Residue replacements in a minibinder against a bacterial GxxExxY protein

Target, a bacterial GxxExxY protein: MTELIYKDLSYKITGLIFEIDNIIGHGQSEKVYGDMFEKLLQREKITYKREVYFPIKVEGQLIKKCFFDFLINDKIIIELKANDINYKQVCSQLFKYLKTSNKKLGLIYRFTKGGVRTKRIPLFD

Starting minibinder and first reference: MSRKNLSPKQKAFLEQDRLWKQMARQAARDFKRRARAKGDEGAKAKAKFKIEDDEEFMLKLVEQ

Modelled complex:
């Protein structure tokens, strides 16, 4: 019997994302979505960190400073986007972070005209 | 691309992805039900979870 990694927390987070979409819809800035998500996490008393640092290095040399939007309960990395652009690049970057940080799950939510789009990136083994 | 040749990680991903899609659809239904119970006329009836058609990309990603 197989279960989703962090099923209950993922379900709750997804509900909060729908709530944001219901209130303000698409077409807002990423800052607005992040600010609302933070308020909802506080309302639900869910532990989180915001603007999670993720350096990209090659052979020990820093190439780029990257930040993911949220780390939820020290378990789930969250990225919020206002549009569809570059989601595959975000997926690849998030997967690299999971491998180097030994985190098991990333979720990407995009607020689009047609609804919320999500991508779930698990790390196995 | 043949599913017969999937690695253990790729098989695990597809099973998790199937369960995730089920859970996301249920979350959307639950949200709409709760909004209706509160009389929220401003609730967007189409709290809809949209799925990308990117299986090949994801299978390559999780194998890395």
């Amino acid at each position: 019997m197989t279960e989703l990694i962090y099923k209950d927390l993922s379900y709750k987070i997804t509900g909060l994302i729908f709530e944001i979409d219901n209130i303000i819809g698409h077409g807002q800035s990423e800052k607005v979505y992040g600010d609302m998500f933070e308020k909802l996490l506080q309302r639900e008393k869910i532990t989180y960190k915001r603007e999670v640092y993720f350096p990209i290095k090659v052979e020990g040399q820093l190439i780029k400073k990257c930040f993911f939007d949220f780390l939820i309960n020290d378990k789930i990395i969250i990225e919020l986007k206002a549009n569809d652009i570059n989601y595959k690049q975000v997926c690849s970057q998030l997967f690299k972070y999971l491998k180097t940080s030994n985190k098991k799950l990333g979720l990407i939510y995009r607020f689009t005209k047609g609804g919320v789009r999500t991508k779930r990136i698990p790390l196995f083994d | 691309m043949s599913r017969k040749n999937l690695s253990p990680k790729q098989k695990a991903f597809l099973e998790q992805d199937r369960l995730w899609k089920q859970m996301a659809r249920q979350a959307a239904r639950d949200f709409k039900r709760r909004a209706r119970a509160k009389g929220d006329e401003g609730a967007k009836a189409k709290a809809k979870f949209k799925i990308e058609d990117d299986e090949e990309f994801m299978l390559k990603l999780v194998e890395q």

All structures and binding effects described here were predicted by a model, and experiments might give different results.

(1) The binder mutant A43V+K44F+F57V was predicted to weaken binding greatly. In helix 3, F57 had rested against target K88 and C91, whereas the smaller valine reached only K88. The two helix 2 replacements removed marginal contacts with target N22. Loss of the aromatic ring was a plausible cause, although its effect could not be separated from the others.

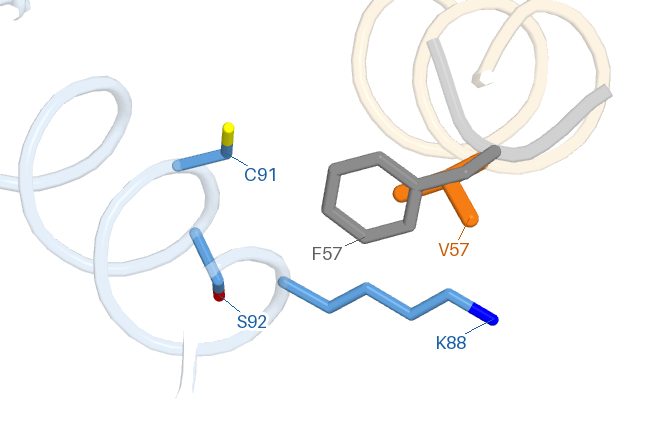
F57V near target K88, C91 and S92, with the old side chain in gray, the new one in orange and target residues in blue. The close-ups each come from a single predicted structure, whose polar contacts are dashed; the text follows the consensus of the predictions, so the two can differ.

(2) G42D+K44R left predicted binding essentially unchanged. Both positions lay in helix 2, at the margin of the interface. D42 grazed target N22 as the glycine had, and R44 lost the faint contact made by the lysine. These sites probably engaged the target too little for the replacements to matter.

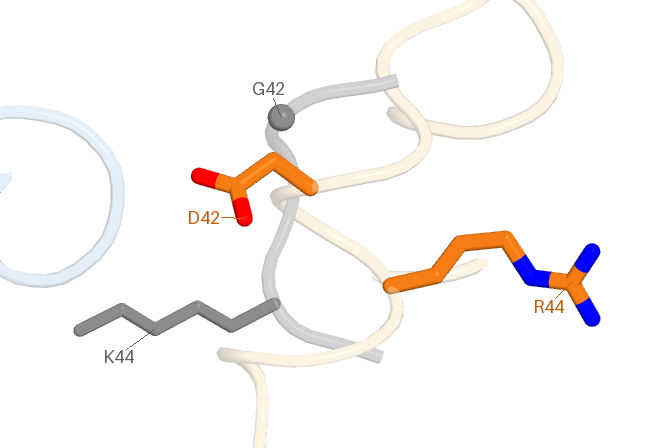
G42D and K44R, with the old binder superimposed on the new pose and no target residue near enough to draw.

(3) No appreciable change in binding was predicted for A12M+D40L. Methionine in helix 1 met target F124 just as alanine had, and position 40 in helix 2 still only brushed target N22. The added hydrophobic surface found no new partner.

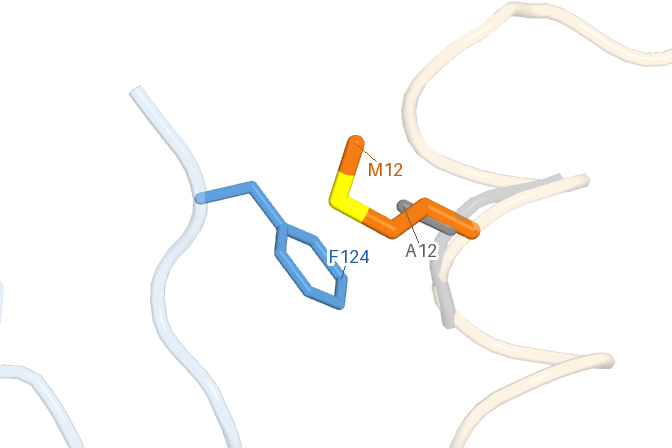
A12M beside target F124.

(4) D40R+L61V was predicted to bind about as well as the reference. L61 in helix 3 had contacted target C91, S92, F95 and I121, of which valine kept only F95, and R40 made no lasting contact. The full reach of leucine appeared dispensable, though a new contact between binder Q64 and target F95 may have compensated.

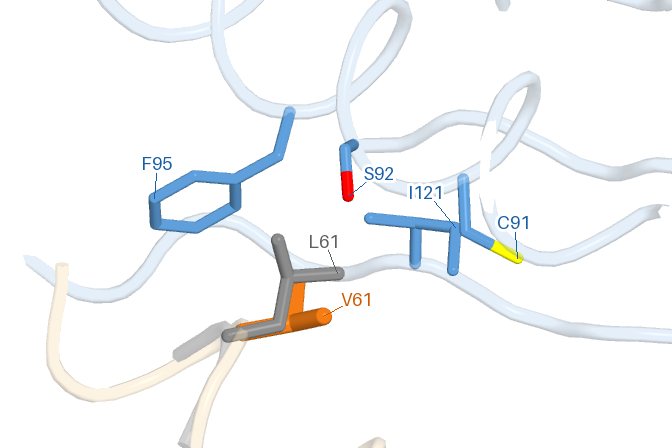
L61V with target C91, S92, F95 and I121.

(5) D30N+K44F+D54N was predicted to weaken binding. In helix 1, N30 kept the hydrogen bond to target Y11 but no longer lay against it. Loop residue D54 had formed a hydrogen bond with target Y87 and a salt bridge with target K119, and the neutral asparagine made neither. F44 remained peripheral. Removing two negative charges may have been costly, but no replacement was tested alone.

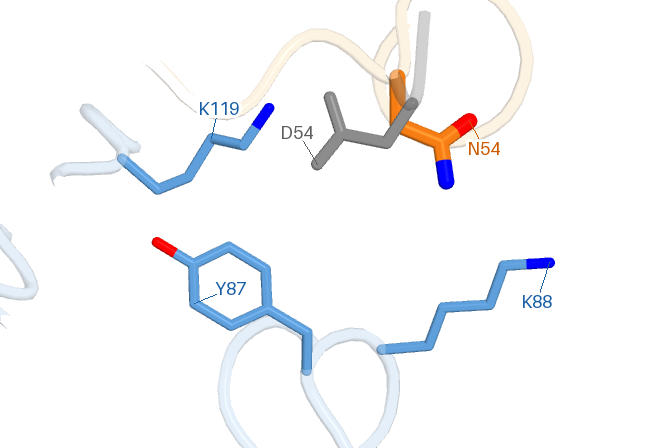
D54N with target Y87, K88 and K119.

(6) With A47D+F49L, predicted binding stayed about level. The charged D47 gave up the loop's contact with target F18, while L49 in the binder strand retained target F18 but lost T118. New backbone hydrogen bonds from binder K50 and E52 to target T118 may have offset this. Binder D54 also lost its bonds to target Y87 and K119, suggesting that they were not essential.

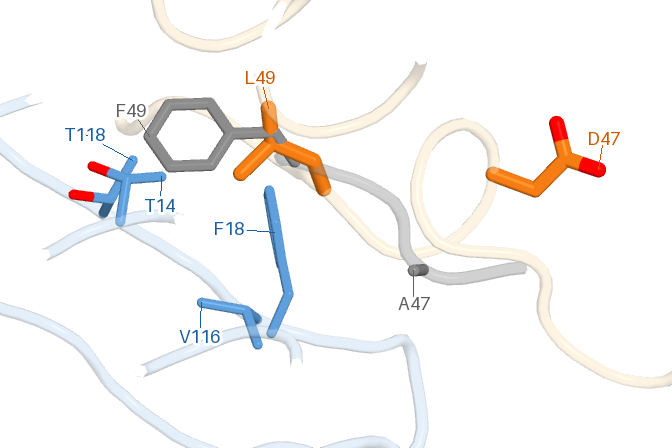
A47D and F49L with target T14, F18, V116 and T118.

(7) L19F+A43S+F49Y had little predicted effect on binding. F19 in helix 1 covered the same target residues as leucine, T2 and L4. Y49 stayed against target F18 but lost T118, and S43 had no stable partner. Neither the larger side chain at 19 nor the added hydroxyls made a new contact.

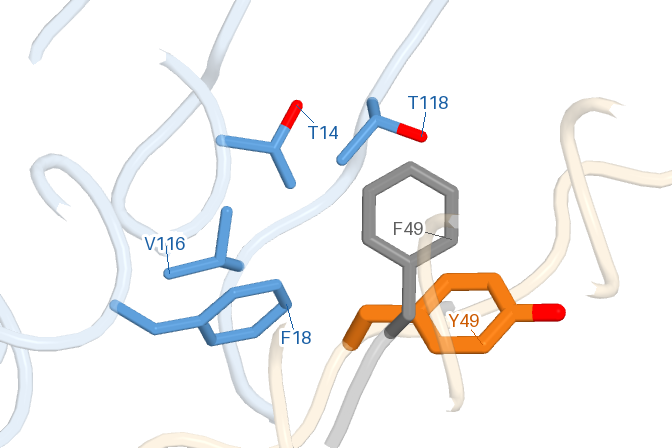
F49Y with target T14, F18, V116 and T118.

(8) K50Y+L61S was predicted neither to strengthen nor to weaken binding. Tyrosine removed a positive charge from beside target R117, and its backbone bonded to target T118 as well as V116. The small, polar S61 kept only target F95 of leucine's four partners. A gain along the strand may have balanced a loss in helix 3, or both may have been minor.

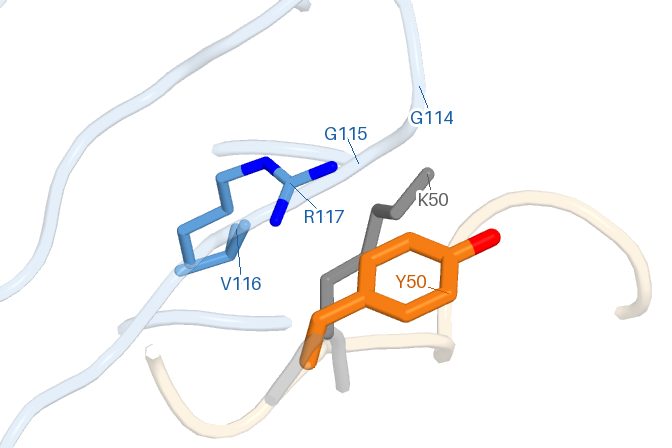
K50Y with target G114, G115, V116 and R117.

(9) Predicted binding of Q22K+E52D was similar to that of the reference. Binder position 22 made no persistent contact as either residue. In the loop after the strand, the shorter D52 preserved the salt bridges to target R110 and R117 and added one to K119, without evident benefit.

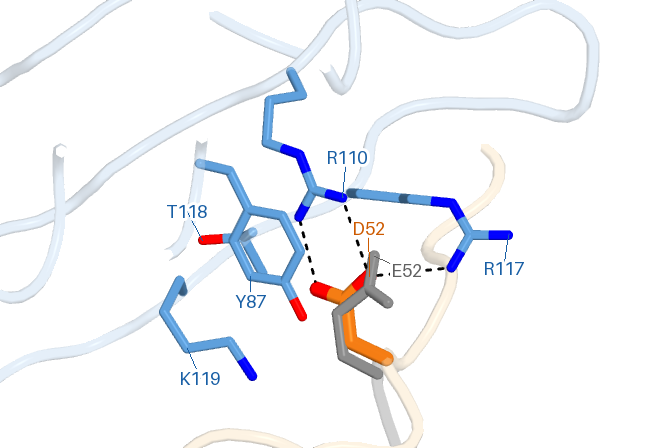
E52D with target Y87, R110, R117, T118 and K119.

(10) For D30P+K44T+L61F, binding was predicted to weaken. Proline abolished both the hydrogen bond and the packing between position 30 and target Y11 and, lacking a backbone NH, may also have disturbed helix 1. T44 made no lasting contact, and F61 kept target S92 and F95 but lost C91 and I121. Since greater contact losses at 61 had been tolerated, D30P was the likelier cause.

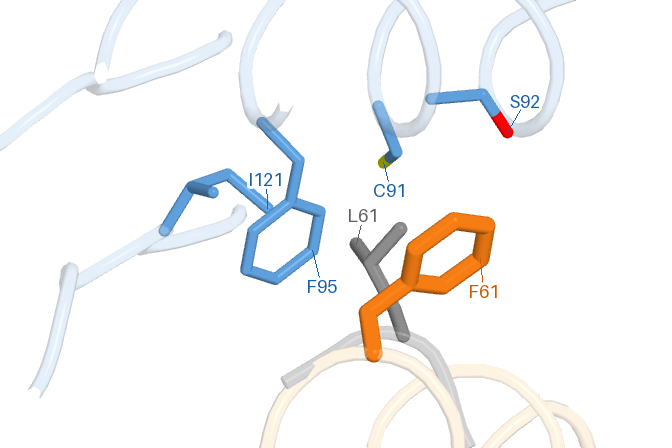
L61F with target C91, S92, F95 and I121.

(11) G42S+K50F made no clear difference to predicted binding. Like tyrosine before it, F50 lay against target R117 without the lysine's like charge and formed backbone hydrogen bonds with target V116 and T118. S42 still only skimmed target N22. Relieving the apparent repulsion at 50 again seemed insufficient for a gain.

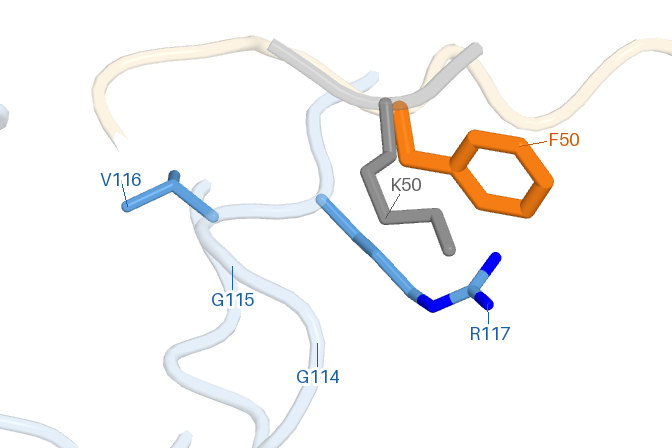
K50F with target G114, G115, V116 and R117.

(12) W20Y+A47V was predicted to strengthen binding and became the reference. In helix 1, tyrosine retained the tryptophan's contacts with target L4, L107, T118 and R120 and added a hydrogen bond to T118. V47 presented a larger nonpolar group to target F18, and the neighboring binder K46 gained a backbone hydrogen bond to target N22. A hydroxyl-bearing ring may have suited the partly polar site, or valine may have seated the loop better.

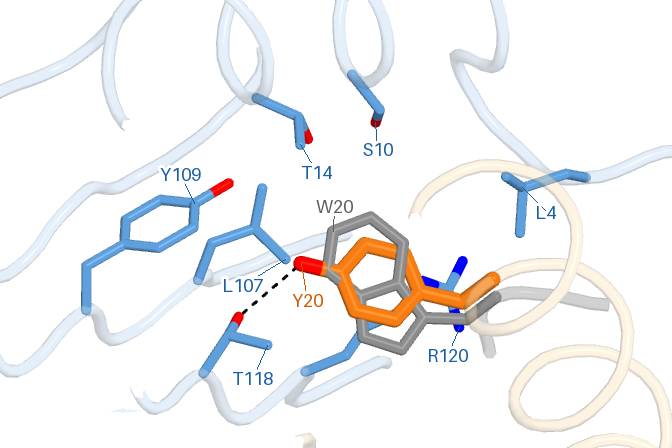
W20Y among target residues including L4, L107, T118 and R120.

(13) Relative to the new reference, E15K+A28R+D30R was predicted to weaken binding. All three replacements added positive charge to helix 1. K15 made fuller contact with target T2 and R28 remained on target F18, but the hydrogen bonds from binder positions 30 and 34 to target Y11 both disappeared. Together with mutants 5 and 10, this suggested a preference for aspartate at 30.

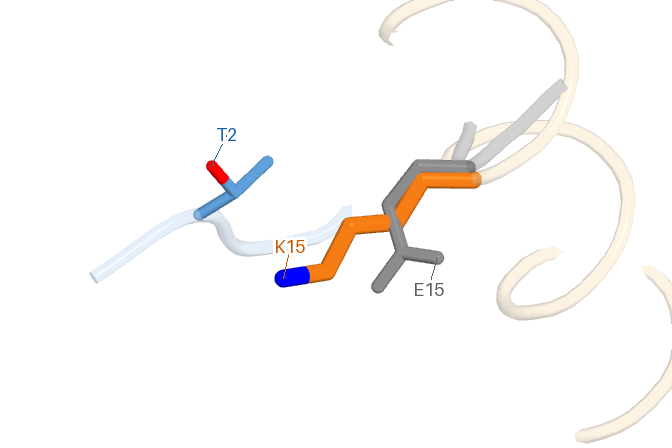
E15K beside target T2.

(14) Binding was predicted to weaken with D54W+V62M. D54 made only glancing contacts in the reference, whereas tryptophan spread across target K88, C91, K119 and I121. M62 in helix 3 reached target F124, while binder A12 and F13 lost that residue and binder Q16 lost its hydrogen bond to target R120. The added bulk may have gained contacts at the expense of helix 1.

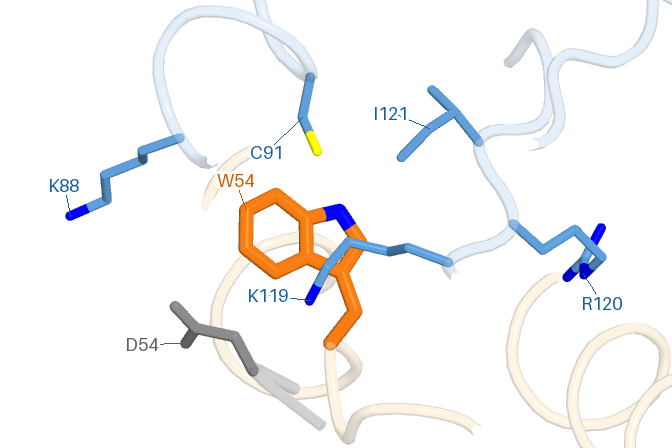
D54W with target K88, C91, K119, R120 and I121.

(15) F13R+D53A+F57L was predicted to weaken binding. R13 in helix 1 bonded to the backbone of target R120, but placed a like charge near it and lost the phenylalanine's contact with target F124. L57, like valine earlier, kept target K88 but not C91, and loop position 53 remained marginal. The removal of either aromatic ring could have accounted for the decline.

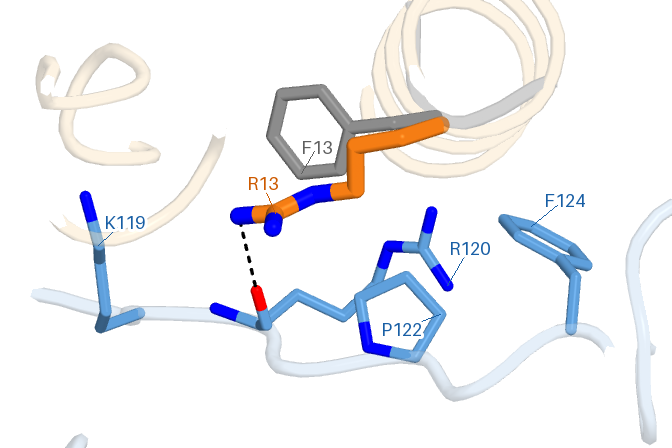
F13R with target K119, R120, P122 and F124.

(16) K46R+K48R+E52V was predicted to strengthen binding and was carried forward as the reference. In the strand, R48 kept the backbone pairing with target V116 and added a salt bridge to target D21 and a hydrogen bond to the backbone of target K113, consistent with arginine's several hydrogen-bond donors. V52 gave up the salt bridges to target R110 and R117 but retained its backbone bonds and its packing against target Y87 and K119. R46 bonded to target N22 through its backbone, as lysine had. R48 offered the simplest explanation, although it was not tested alone.

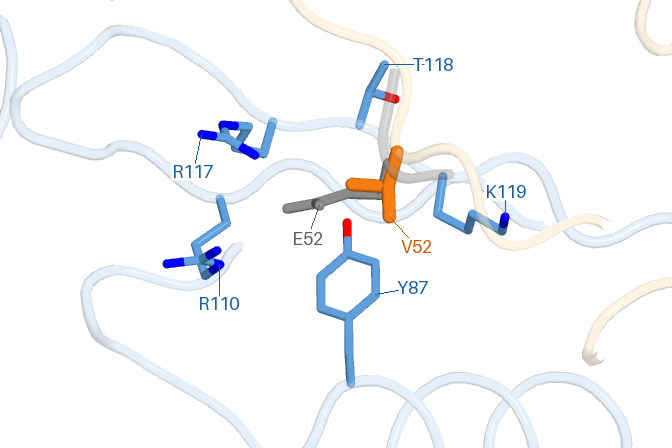
E52V with target Y87, R110, R117, T118 and K119.

(17) A12L+L19E left predicted binding about where it was and was not retained. L12 reached target T2 in addition to F124. The charged E19 kept target L4 but lost T2 and E3, and binder Q16 lost its hydrogen bonds to the backbone of target E3 and I5. Binder Y20 regained a hydrogen bond to target T118 that had been absent in mutant 16, so gains and losses may have cancelled.

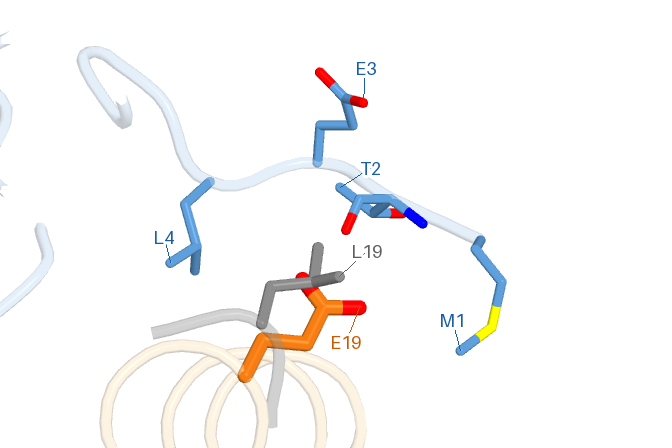
L19E with target M1, T2, E3 and L4.

The best design overall was mutant 16, which carried W20Y+K46R+A47V+K48R+E52V and was predicted to bind far more strongly than the starting minibinder.

Final sequence: MSRKNLSPKQKAFLEQDRLYKQMARQAARDFKRRARAKGDEGAKARVRFKIVDDEEFMLKLVEQ

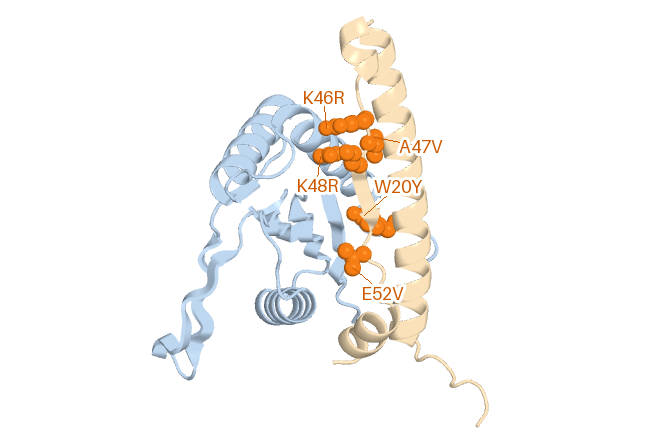
The final complex, with the target in pale blue, the binder in pale orange and side chains that differ from the start as orange spheres.

Overall, the predictions favored a binder that engaged this target through two helices and a strand. Helix 1 placed aromatic F13 on target P122 and F124, tyrosine at 20 among target L4, L107 and R120, and aspartate at 30 against target Y11. Binder Q16 supplied hydrogen bonds, and binder M23 and F31 nonpolar packing, although none of these three was varied. The strand and adjoining loop paired with the backbone of target V116 and T118. The favored combination there included valine at 47 on target F18, arginine at 48 reaching target D21, and valine at 52, where an acid was not required. Position 49 accepted phenylalanine, leucine or tyrosine against target F18. In helix 3, phenylalanine was preferred at 57 against target K88 and C91, whereas 61 tolerated smaller residues.

With the caveat that every mutant combined several replacements, the predictions argued against replacing binder D30, shrinking F57, putting a positive charge at 13, or adding bulk at 54 and 62 together. Asparagine at 54 and phenylalanine at 44 also appeared only in mutants predicted to bind more weakly, and other changes to the peripheral helix 2 brought no predicted gain.